An arginine at the start of a helix gives this site its character: a long, positively charged side chain set beside a phenylalanine and the glycine-bearing loop that leads into it. It belongs to acylphosphatase, a small enzyme that hydrolyses acyl phosphates and holds their phosphate group in this same loop. The binder is an antibody Fv, with VH and VL both contributing to the contact. Everything reported here, structures and outcomes alike, is a model's prediction and not a laboratory result. Residues are numbered sequentially along each chain as shown, not by an antibody numbering scheme.

Target, acylphosphatase: MKRVRIYVSGLVQGVFYRANAQKEAQRLRVTGYVKNLHDGRVEAVIEGEDICVNKMIQWCEVGPKYARVDKVELINEHYNGEFKDFSIK

Starting binder, VH and VL: VH: QVQLQESGPGLVKPSETLSLTCTVSGGSVSSSGSYWGWIRQPPGKGLEWIGSIYYNGFTAYNPSLKSRVTISVDTSKNQFSLKMNSMTAADTAVYYCARDLEEDDDSGSDGAGPPFAYWGQGTLVTVSS VL: QSALTQPPSVSGAPGQRVAISCTGSSAVIGPGNNVHWYQQLPRTAPKLLIYGGSKRPSGVPDRFSGSQSGTSASLVITGLQPEDEADYFCQSGDIELFAGVFGTGTKVTVL

A model of the two together, with the target as the first chain:
Amino acid sequence: MKRVRIYVSGLVQGVFYRANAQKEAQRLRVTGYVKNLHDGRVEAVIEGEDICVNKMIQWCEVGPKYARVDKVELINEHYNGEFKDFSIK
Amino acid sequence: QVQLQESGPGLVKPSETLSLTCTVSGGSVSSSGSYWGWIRQPPGKGLEWIGSIYYNGFTAYNPSLKSRVTISVDTSKNQFSLKMNSMTAADTAVYYCARDLEEDDDSGSDGAGPPFAYWGQGTLVTVSS
Amino acid sequence: QSALTQPPSVSGAPGQRVAISCTGSSAVIGPGNNVHWYQQLPRTAPKLLIYGGSKRPSGVPDRFSGSQSGTSASLVITGLQPEDEADYFCQSGDIELFAGVFGTGTKVTVL
Repeated sequence: MKRVRIYVSGLVQGVFYRANAQKEAQRLRVTGYVKNLHDGRVEAVIEGEDICVNKMIQWCEVGPKYARVDKVELINEHYNGEFKDFSIK
Repeated sequence: QVQLQESGPGLVKPSETLSLTCTVSGGSVSSSGSYWGWIRQPPGKGLEWIGSIYYNGFTAYNPSLKSRVTISVDTSKNQFSLKMNSMTAADTAVYYCARDLEEDDDSGSDGAGPPFAYWGQGTLVTVSS
Repeated sequence: QSALTQPPSVSGAPGQRVAISCTGSSAVIGPGNNVHWYQQLPRTAPKLLIYGGSKRPSGVPDRFSGSQSGTSASLVITGLQPEDEADYFCQSGDIELFAGVFGTGTKVTVL
């Protein structure tokens, strides 16, 4: 079990990034949230089994069809079991 | 408070191009996280989304109109615009410009489906010879 | 079906409850594809009533409520008043077409 916080830069808002992230998180059975930031980035917090969290990070590096992901910053955090689902904020 | 006003011709000849402008006041067309939309309504009928432009330049268009529609922004005039080619009588409608809810409310404002909280009063465009 | 479907009309007497359904595919209603609702009085621009499935903007009376589950959404008006006679539209986005979608519209008649 692990927890990561990621910041996604590029053309990542206004392309259904958060909606597609939620669908993918549900498929991978990870929990957390995804949020648009005022600076144009997307923030996600992802908790779950290490393998599933790694797959979710790989998805976030690509994003949905019309996204252009320029950079992903990753911060490892302590797993807390904080979330029951994966929400859009 | 953000206010929107449509301007442009009320009458367009068949096959010609419609150009409409939405003038934004009380806010910026470049505001972070903002969506700007064009919606039309034929007389006595429902609302039809034409397209939207996000503050970062991403656009989305109604697939049935995409081949003849362009939405653009002029930041120096604080305006965004609709250009629609090859007008026919079926394009007769009231045309609205709109802006989504402000950034402090982040529920459901992804992509082309944001909640439009601010609307212009609408402008009737008639396509007739 | 790729569009949002609403009943063409509903009616109620003053003080009664009416409900308006909005149904679609998983491409148009679901997690991250929240449904919004608009009221349109005659010869006026639409007014946002409900957003994010269930939230009310400031100034919208609490007799208007929204809910969303699965691929369906509902707008409920309680304590129906004569000024509620209007057209009501649901709206969301189609995540497969990258397109905004308005529902077919529902005329509410106050008897």

The arginine is the target's R18. In the starting binder's modelled pose, VH D110 forms a salt bridge with it and also lies against the target's F16. On the other side of the site, VH Y54, N56 and F58 cover the loop from L11 to V15, with F58 reaching Y66, while VH S32 hydrogen-bonds to H38. From VL, I95 and F98 rest on F16, and the backbone of G32 hydrogen-bonds to Q22. Each design below changes one or two residues of the best sequence so far, called the parent sequence.

The first design carries the VL mutation I95→F. I95 sits in CDR-L3, where its aliphatic side chain touches only the target's F16. For the binder carrying I95→F, the association with the target is predicted to be on par with the parent sequence, so the mutation is not carried forward. F95 keeps the contact with F16 and extends to A19 and K23. Elsewhere VH Y35 gains a hydrogen bond to the backbone of G14, while VH S32 loses its bond to H38. The larger aromatic ring plausibly offers more surface, with the lost bond offsetting the benefit.

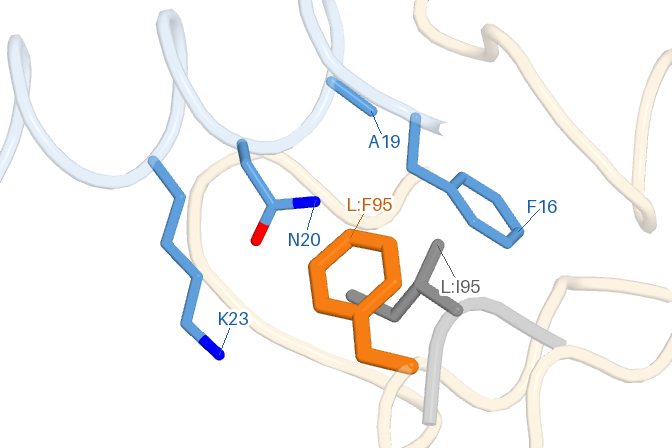
VL I95→F beside the target's F16, A19, N20 and K23, with the old side chain in gray, the new one in orange and the target's residues in blue. These views use one predicted model apiece and draw its polar contacts as dashes; some don't hold up in repeat predictions, and the text doesn't count them.

The next design carries the VH mutation S32→F. S32 lies in CDR-H1, and its small hydroxyl side chain makes one hydrogen bond, to the backbone of the target's H38. The bottom line on S32→F is improved predicted binding, and F32 becomes part of the parent sequence. The phenylalanine gives up the hydrogen bond and instead lies across N36, L37 and H38. The likely reason is size: a broad hydrophobic ring covers a stretch of strand and loop that serine is too small to cover.

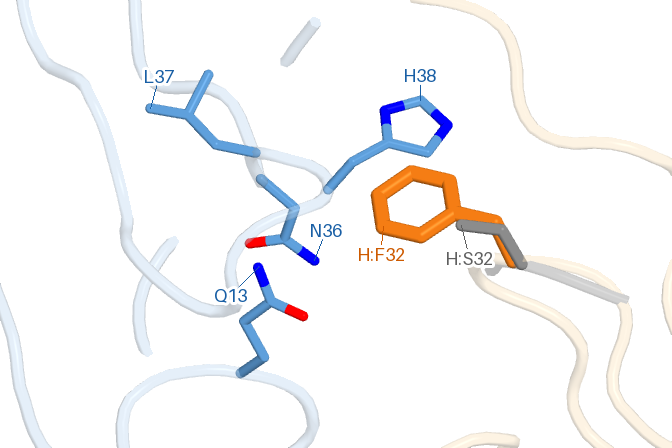
VH S32→F near the target's Q13, N36, L37 and H38, with the old binder laid onto the new pose.

Two VH mutations come together in the following design, Y54→F in CDR-H2 and D110→N in CDR-H3. In the parent sequence, Y54 rests on the target's Q13 and G14 and hydrogen-bonds to N36. D110 contacts F16, R18 and A19, hydrogen-bonds through its side chain to the backbone of Y17, R18 and A19, and holds the salt bridge with R18. The predicted binding outcome for the pair, with the parent sequence as the point of comparison, is a large loss, and neither mutation is kept. The model settles on no trustworthy placement for this variant, so its new contacts cannot be read. Phenylalanine lacks the tyrosine hydroxyl and asparagine lacks the aspartate's charge; either change could contribute, and this design cannot separate them.

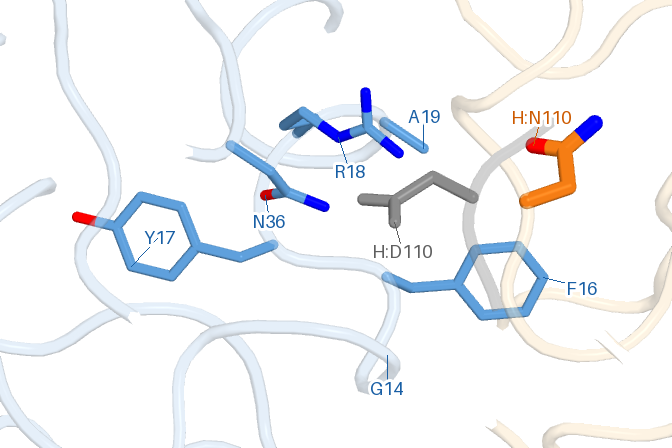
VH D110→N near the target's G14, F16, Y17, R18, A19 and N36.

Another paired design changes neighbours in CDR-H3, VH D110→S and G111→L. D110 has the same dense set of contacts around R18 as before, while G111 makes only slight contact with the target's G14 and F16. Engineered into the parent sequence, the two mutations are predicted to loosen binding to the target, and both are dropped. Again the modelled pose is too uncertain to give reliable contacts. Serine is neutral and cannot form a salt bridge with R18, which offers one plausible reason, but the added bulk of leucine next door may matter as well.

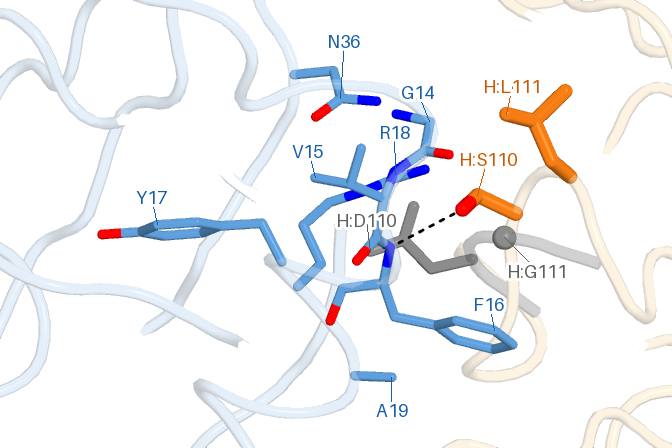
VH D110→S and G111→L near the target's G14, V15, F16, Y17, R18, A19 and N36.

Attention returns to CDR-L3 with a design that joins VL I95→F to VL F98→L. In the parent sequence, I95 touches the target's F16 and K23, and F98 touches V15, F16 and Y66. The grip of this double variant on the target is predicted to tighten, and both mutations enter the parent sequence. F95 now contacts F16, A19 and N20, and L98 retains all three of its predecessor's partners. Between them, the backbone of VL E96 gains hydrogen bonds to K65 and Y66. A smaller residue at 98 may let the loop settle closer, though the credit belongs to the pair: I95→F was neutral alone in the starting binder, and F98→L has not been tried alone.

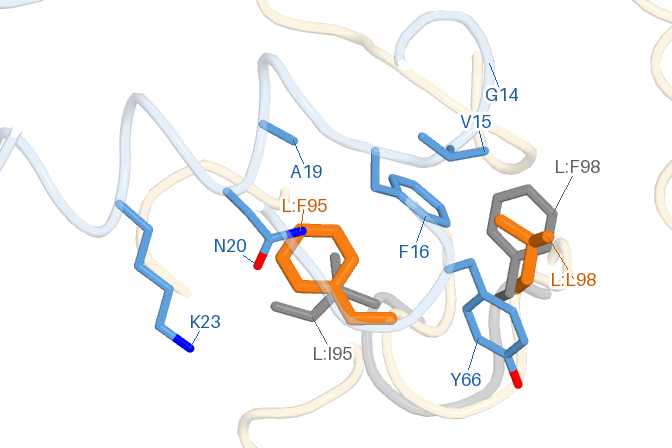
VL I95→F and F98→L near the target's G14, V15, F16, A19, N20, K23 and Y66.

The design after that carries VH S109→Y, beside D110 in CDR-H3. S109 has only marginal contact with the target's R18 and I88. For the binder carrying S109→Y, the association with the target is predicted to be on par with the parent sequence, which therefore stays unchanged. Y109 meets the same two residues just as lightly. The extra size and aromaticity seem to find no additional surface here, which fits the flat outcome.

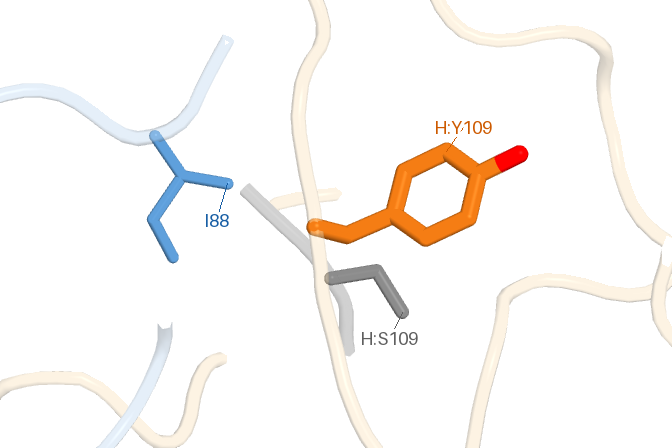
VH S109→Y near the target's I88.

In CDR-H1, the next mutation is VH Y35→W. Y35 lies near the target's G14 but makes little contact with it. The bottom line on Y35→W is improved predicted binding, and W35 joins the parent sequence. The tryptophan sits firmly against G14, and in CDR-H3 the backbone of D106 gains a hydrogen bond with the backbone of I88. A larger aromatic surface suits a glycine, which has no side chain to hold it off; how the change relates to the new bond at D106 is not clear from the contacts.

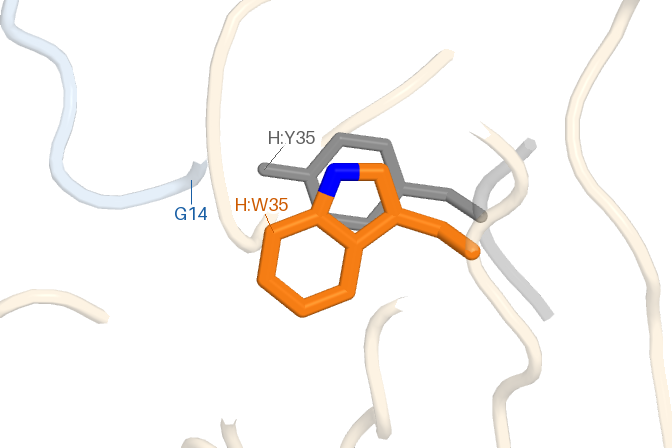
VH Y35→W against the target's G14.

VH F58→Y adds a single hydroxyl to a CDR-H2 ring. F58 contacts the target's L11, G14 and V15, a largely nonpolar patch. The predicted binding outcome for F58→Y, with the parent sequence as the point of comparison, is a loss, and F58 is retained. Y58 still touches G14 and V15 but no longer L11, and the backbone of VL E96 loses its hydrogen bond to K65. The polar hydroxyl probably sits poorly against aliphatic neighbours and finds no hydrogen-bonding partner among the listed contacts.

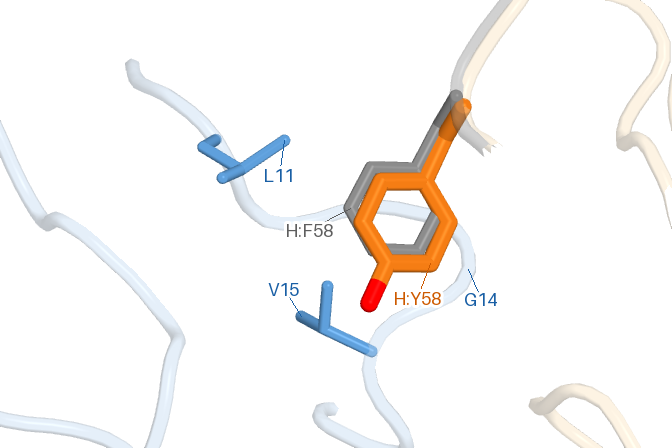
VH F58→Y near the target's L11, G14 and V15.

The following design carries VH G111→P. G111, next to D110, has only slight contact with the target's G14 and F16. Engineered into the parent sequence, G111→P is predicted to loosen binding to the target severely, and the glycine stays. P111 itself makes fuller contact with G14 and F16, yet D110 loses its hydrogen bonds to the backbone of Y17 and R18 and its packing against R18. Proline is rigid where glycine is flexible, so the likely cost is to the shape of the loop that positions D110.

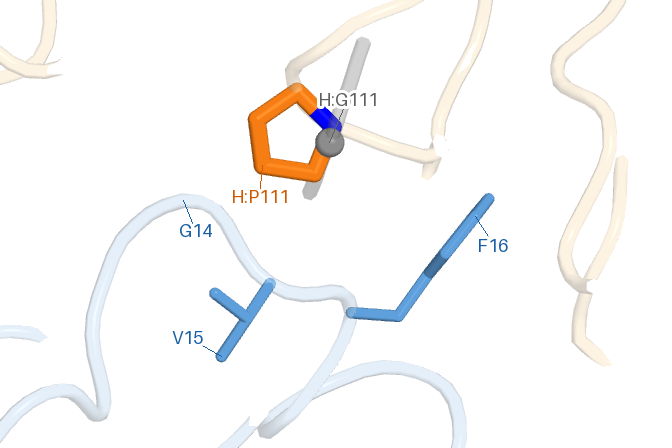
VH G111→P near the target's G14, V15 and F16.

VL L98→I then exchanges one aliphatic residue for another of equal size. L98 touches the target's V15, F16 and Y66. The grip of the L98→I variant on the target is predicted to loosen, and L98 remains. I98 keeps F16 and Y66 but loses V15, while VL P31 gives up its contact with K23. Isoleucine branches closer to the backbone than leucine does, and this difference in shape may explain why it fails to cover the same surface.

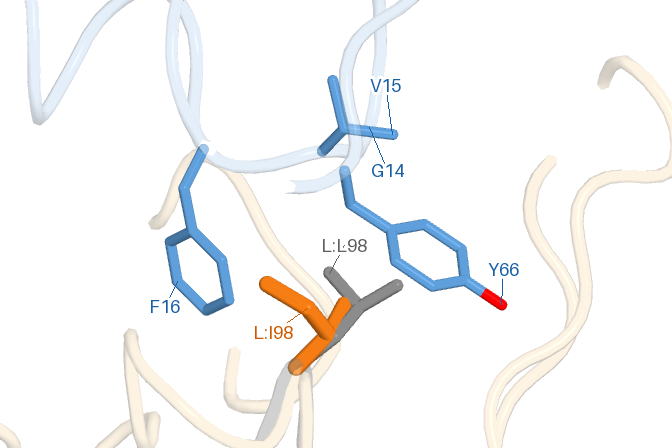
VL L98→I near the target's G14, V15, F16 and Y66.

Two distant VH positions change together in the next design, Y54→S in CDR-H2 and D106→L in CDR-H3. Y54 lies on the target's Q13 and G14 and hydrogen-bonds to N36; D106 hydrogen-bonds to S87 and pairs backbone to backbone with I88. For the binder carrying both mutations, the association with the target is predicted to be strongly disfavored relative to the parent sequence, and both are rejected. No reliable pose emerges. Serine removes the aromatic ring and leucine cannot accept a hydrogen bond through its side chain, so either loss could contribute, and the shares cannot be divided.

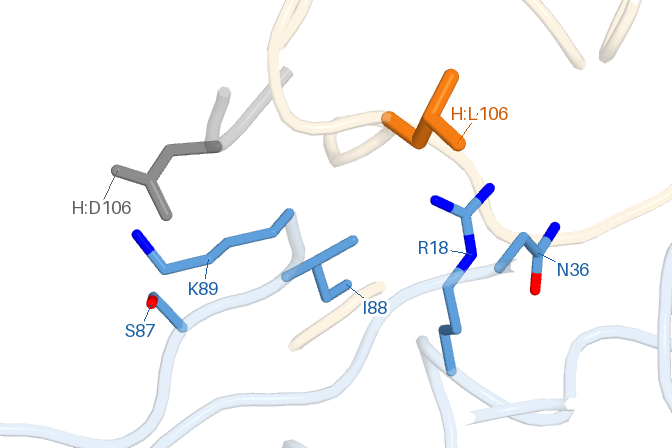
VH D106→L near the target's R18, N36, S87, I88 and K89, with the variant laid onto the earlier design's pose.

VH D110→N is now made alone. D110 touches the target's F16 and R18, pairs with the backbone of F16 through its own backbone, hydrogen-bonds through its side chain to the backbone of Y17, R18 and A19, and holds the salt bridge with R18. The bottom line on D110→N is much poorer predicted binding, and D110 is restored. N110 keeps only a faint contact with F16. The backbone of VL G32 gains a hydrogen bond to Q22, but VL E96 loses a salt bridge with K65. Asparagine nearly matches aspartate in size but carries no charge, which points to the negative charge opposite R18 as the feature that matters.

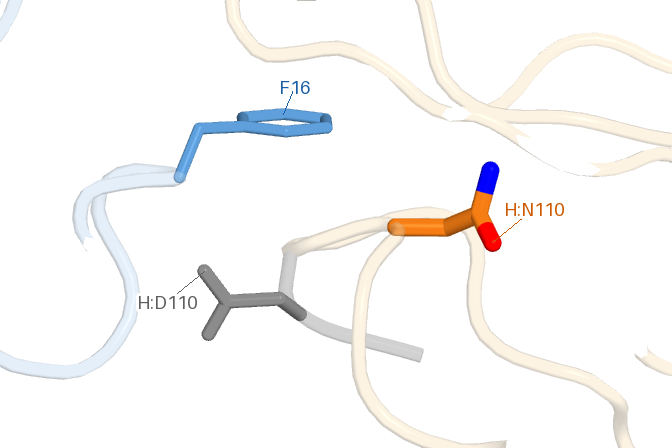
VH D110→N near the target's F16, with the old binder laid onto the new pose.

VH G111→L likewise appears by itself. G111 still contacts the target's G14 and F16 only lightly. The predicted binding outcome for G111→L, with the parent sequence as the point of comparison, is a large loss, so glycine is kept once more. The model gives no dependable placement from which to read new contacts. As with proline, the replacement adds bulk and removes glycine's flexibility, and this tight spot appears to tolerate neither.

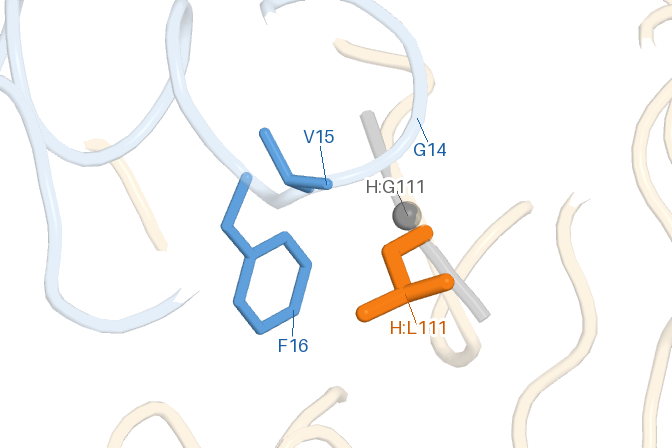
VH G111→L near the target's G14, V15 and F16.

With VH D110→F, an aromatic ring replaces the acid facing the target's R18, and the same network of hydrogen bonds and salt bridge is at stake. Engineered into the parent sequence, D110→F is predicted to loosen binding to the target severely, and it is not adopted. F110 only grazes R18. VH S109 picks up contacts with R18, A19 and I88, but the backbone bond between VH D106 and I88, the VL P31 contact with K23 and the VL E96 salt bridge with K65 all disappear. A neutral ring cannot replace the charge, in keeping with the asparagine result.

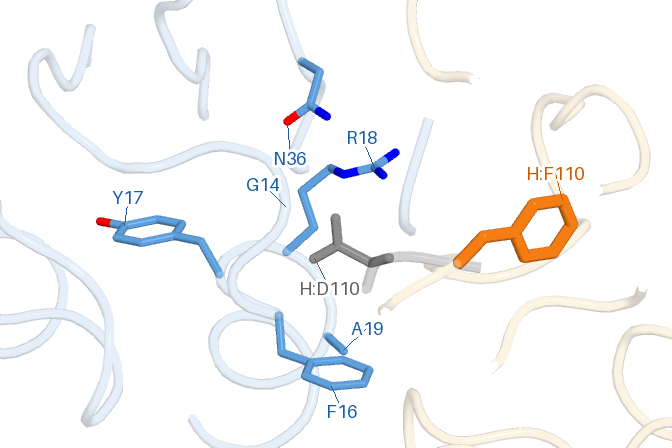
VH D110→F near the target's G14, F16, Y17, R18, A19 and N36.

In CDR-L1, VL N34→Y changes a residue that has no steady contact with the target. The grip of the N34→Y variant on the target is predicted to tighten by a wide margin, and Y34 enters the parent sequence. The tyrosine hydrogen-bonds to Q22 on the target's helix. Its greater length, with a hydroxyl at the tip, probably lets it reach a polar partner that asparagine does not, although one added bond may not account for the whole gain.

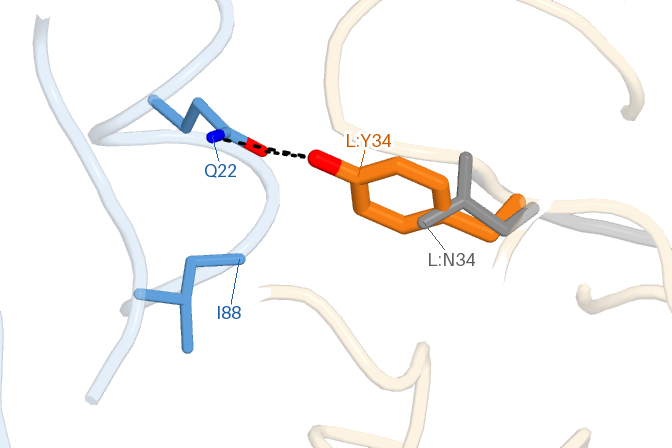
VL N34→Y near the target's Q22 and I88.

VL F95→Y tests a hydroxyl on the ring introduced earlier in CDR-L3. F95 contacts the target's F16, A19 and N20. For the binder carrying F95→Y, the association with the target is predicted to be disfavored relative to the parent sequence, and F95 stays. Y95 touches the same three residues, so the contacts do not explain the loss; a polar group placed where the ring meets F16 is one possible cost.

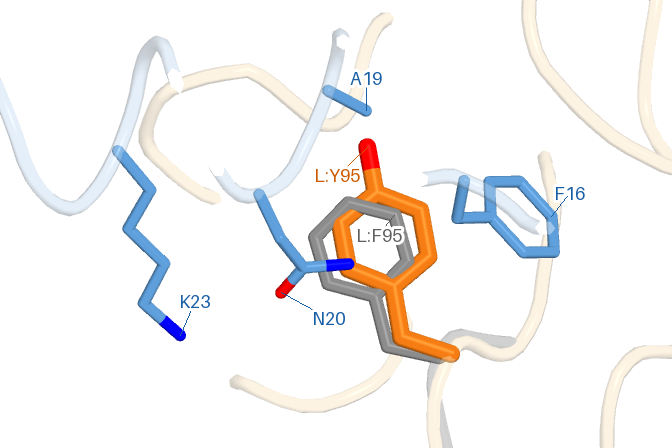
VL F95→Y near the target's F16, A19, N20 and K23.

The best design overall therefore carries five mutations, VH S32→F and Y35→W with VL N34→Y, I95→F and F98→L, and is predicted to bind far better than the starting binder.

Final binder, VH and VL: VH: QVQLQESGPGLVKPSETLSLTCTVSGGSVSSFGSWWGWIRQPPGKGLEWIGSIYYNGFTAYNPSLKSRVTISVDTSKNQFSLKMNSMTAADTAVYYCARDLEEDDDSGSDGAGPPFAYWGQGTLVTVSS VL: QSALTQPPSVSGAPGQRVAISCTGSSAVIGPGNYVHWYQQLPRTAPKLLIYGGSKRPSGVPDRFSGSQSGTSASLVITGLQPEDEADYFCQSGDFELLAGVFGTGTKVTVL

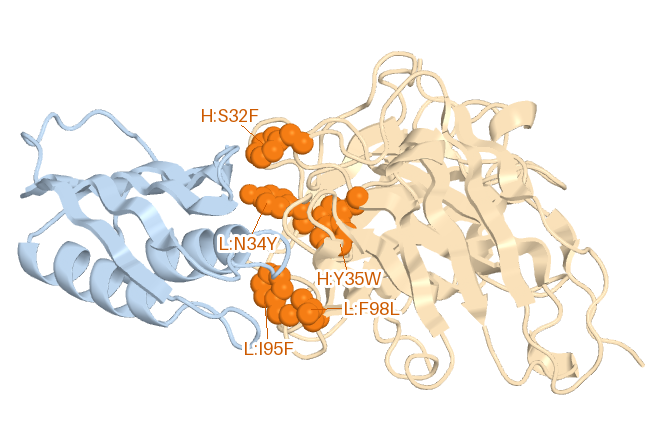
The whole final complex, with the target in pale blue, the binder in pale orange and the side chains that differ from the start as orange spheres.

Taken together, the predictions favor a binder that meets R18 with a negative charge. VH D110 supplies it, and neither asparagine nor phenylalanine substitutes when tried alone; serine also fails, though only alongside a second mutation. VH E103 adds another salt bridge to R18 in the final model. The neighbouring G111 is best left as glycine, since both leucine and proline are predicted to be costly there. S109, by contrast, accepts a tyrosine without gain or loss.

Around this charged centre, the site favors hydrophobic and aromatic cover. VH F32 suits the stretch from N36 to H38, VH W35 suits G14, and VH F58 suits L11, G14 and V15, where an added hydroxyl is unfavorable. On the VL side, phenylalanine at 95 and leucine at 98 work as a pair against F16 and its surroundings; tyrosine at 95 and isoleucine at 98 are both predicted to be worse. Polar side chains pay where they find a partner, as VL Y34 does with Q22. VH Y54 and D106 also appear worth keeping for their hydrogen bonds, but they were changed only in combination with other residues, so their individual importance remains uncertain. What the predictions advise against is neutralizing D110, crowding G111, or adding hydroxyls to rings that already sit well on nonpolar surface.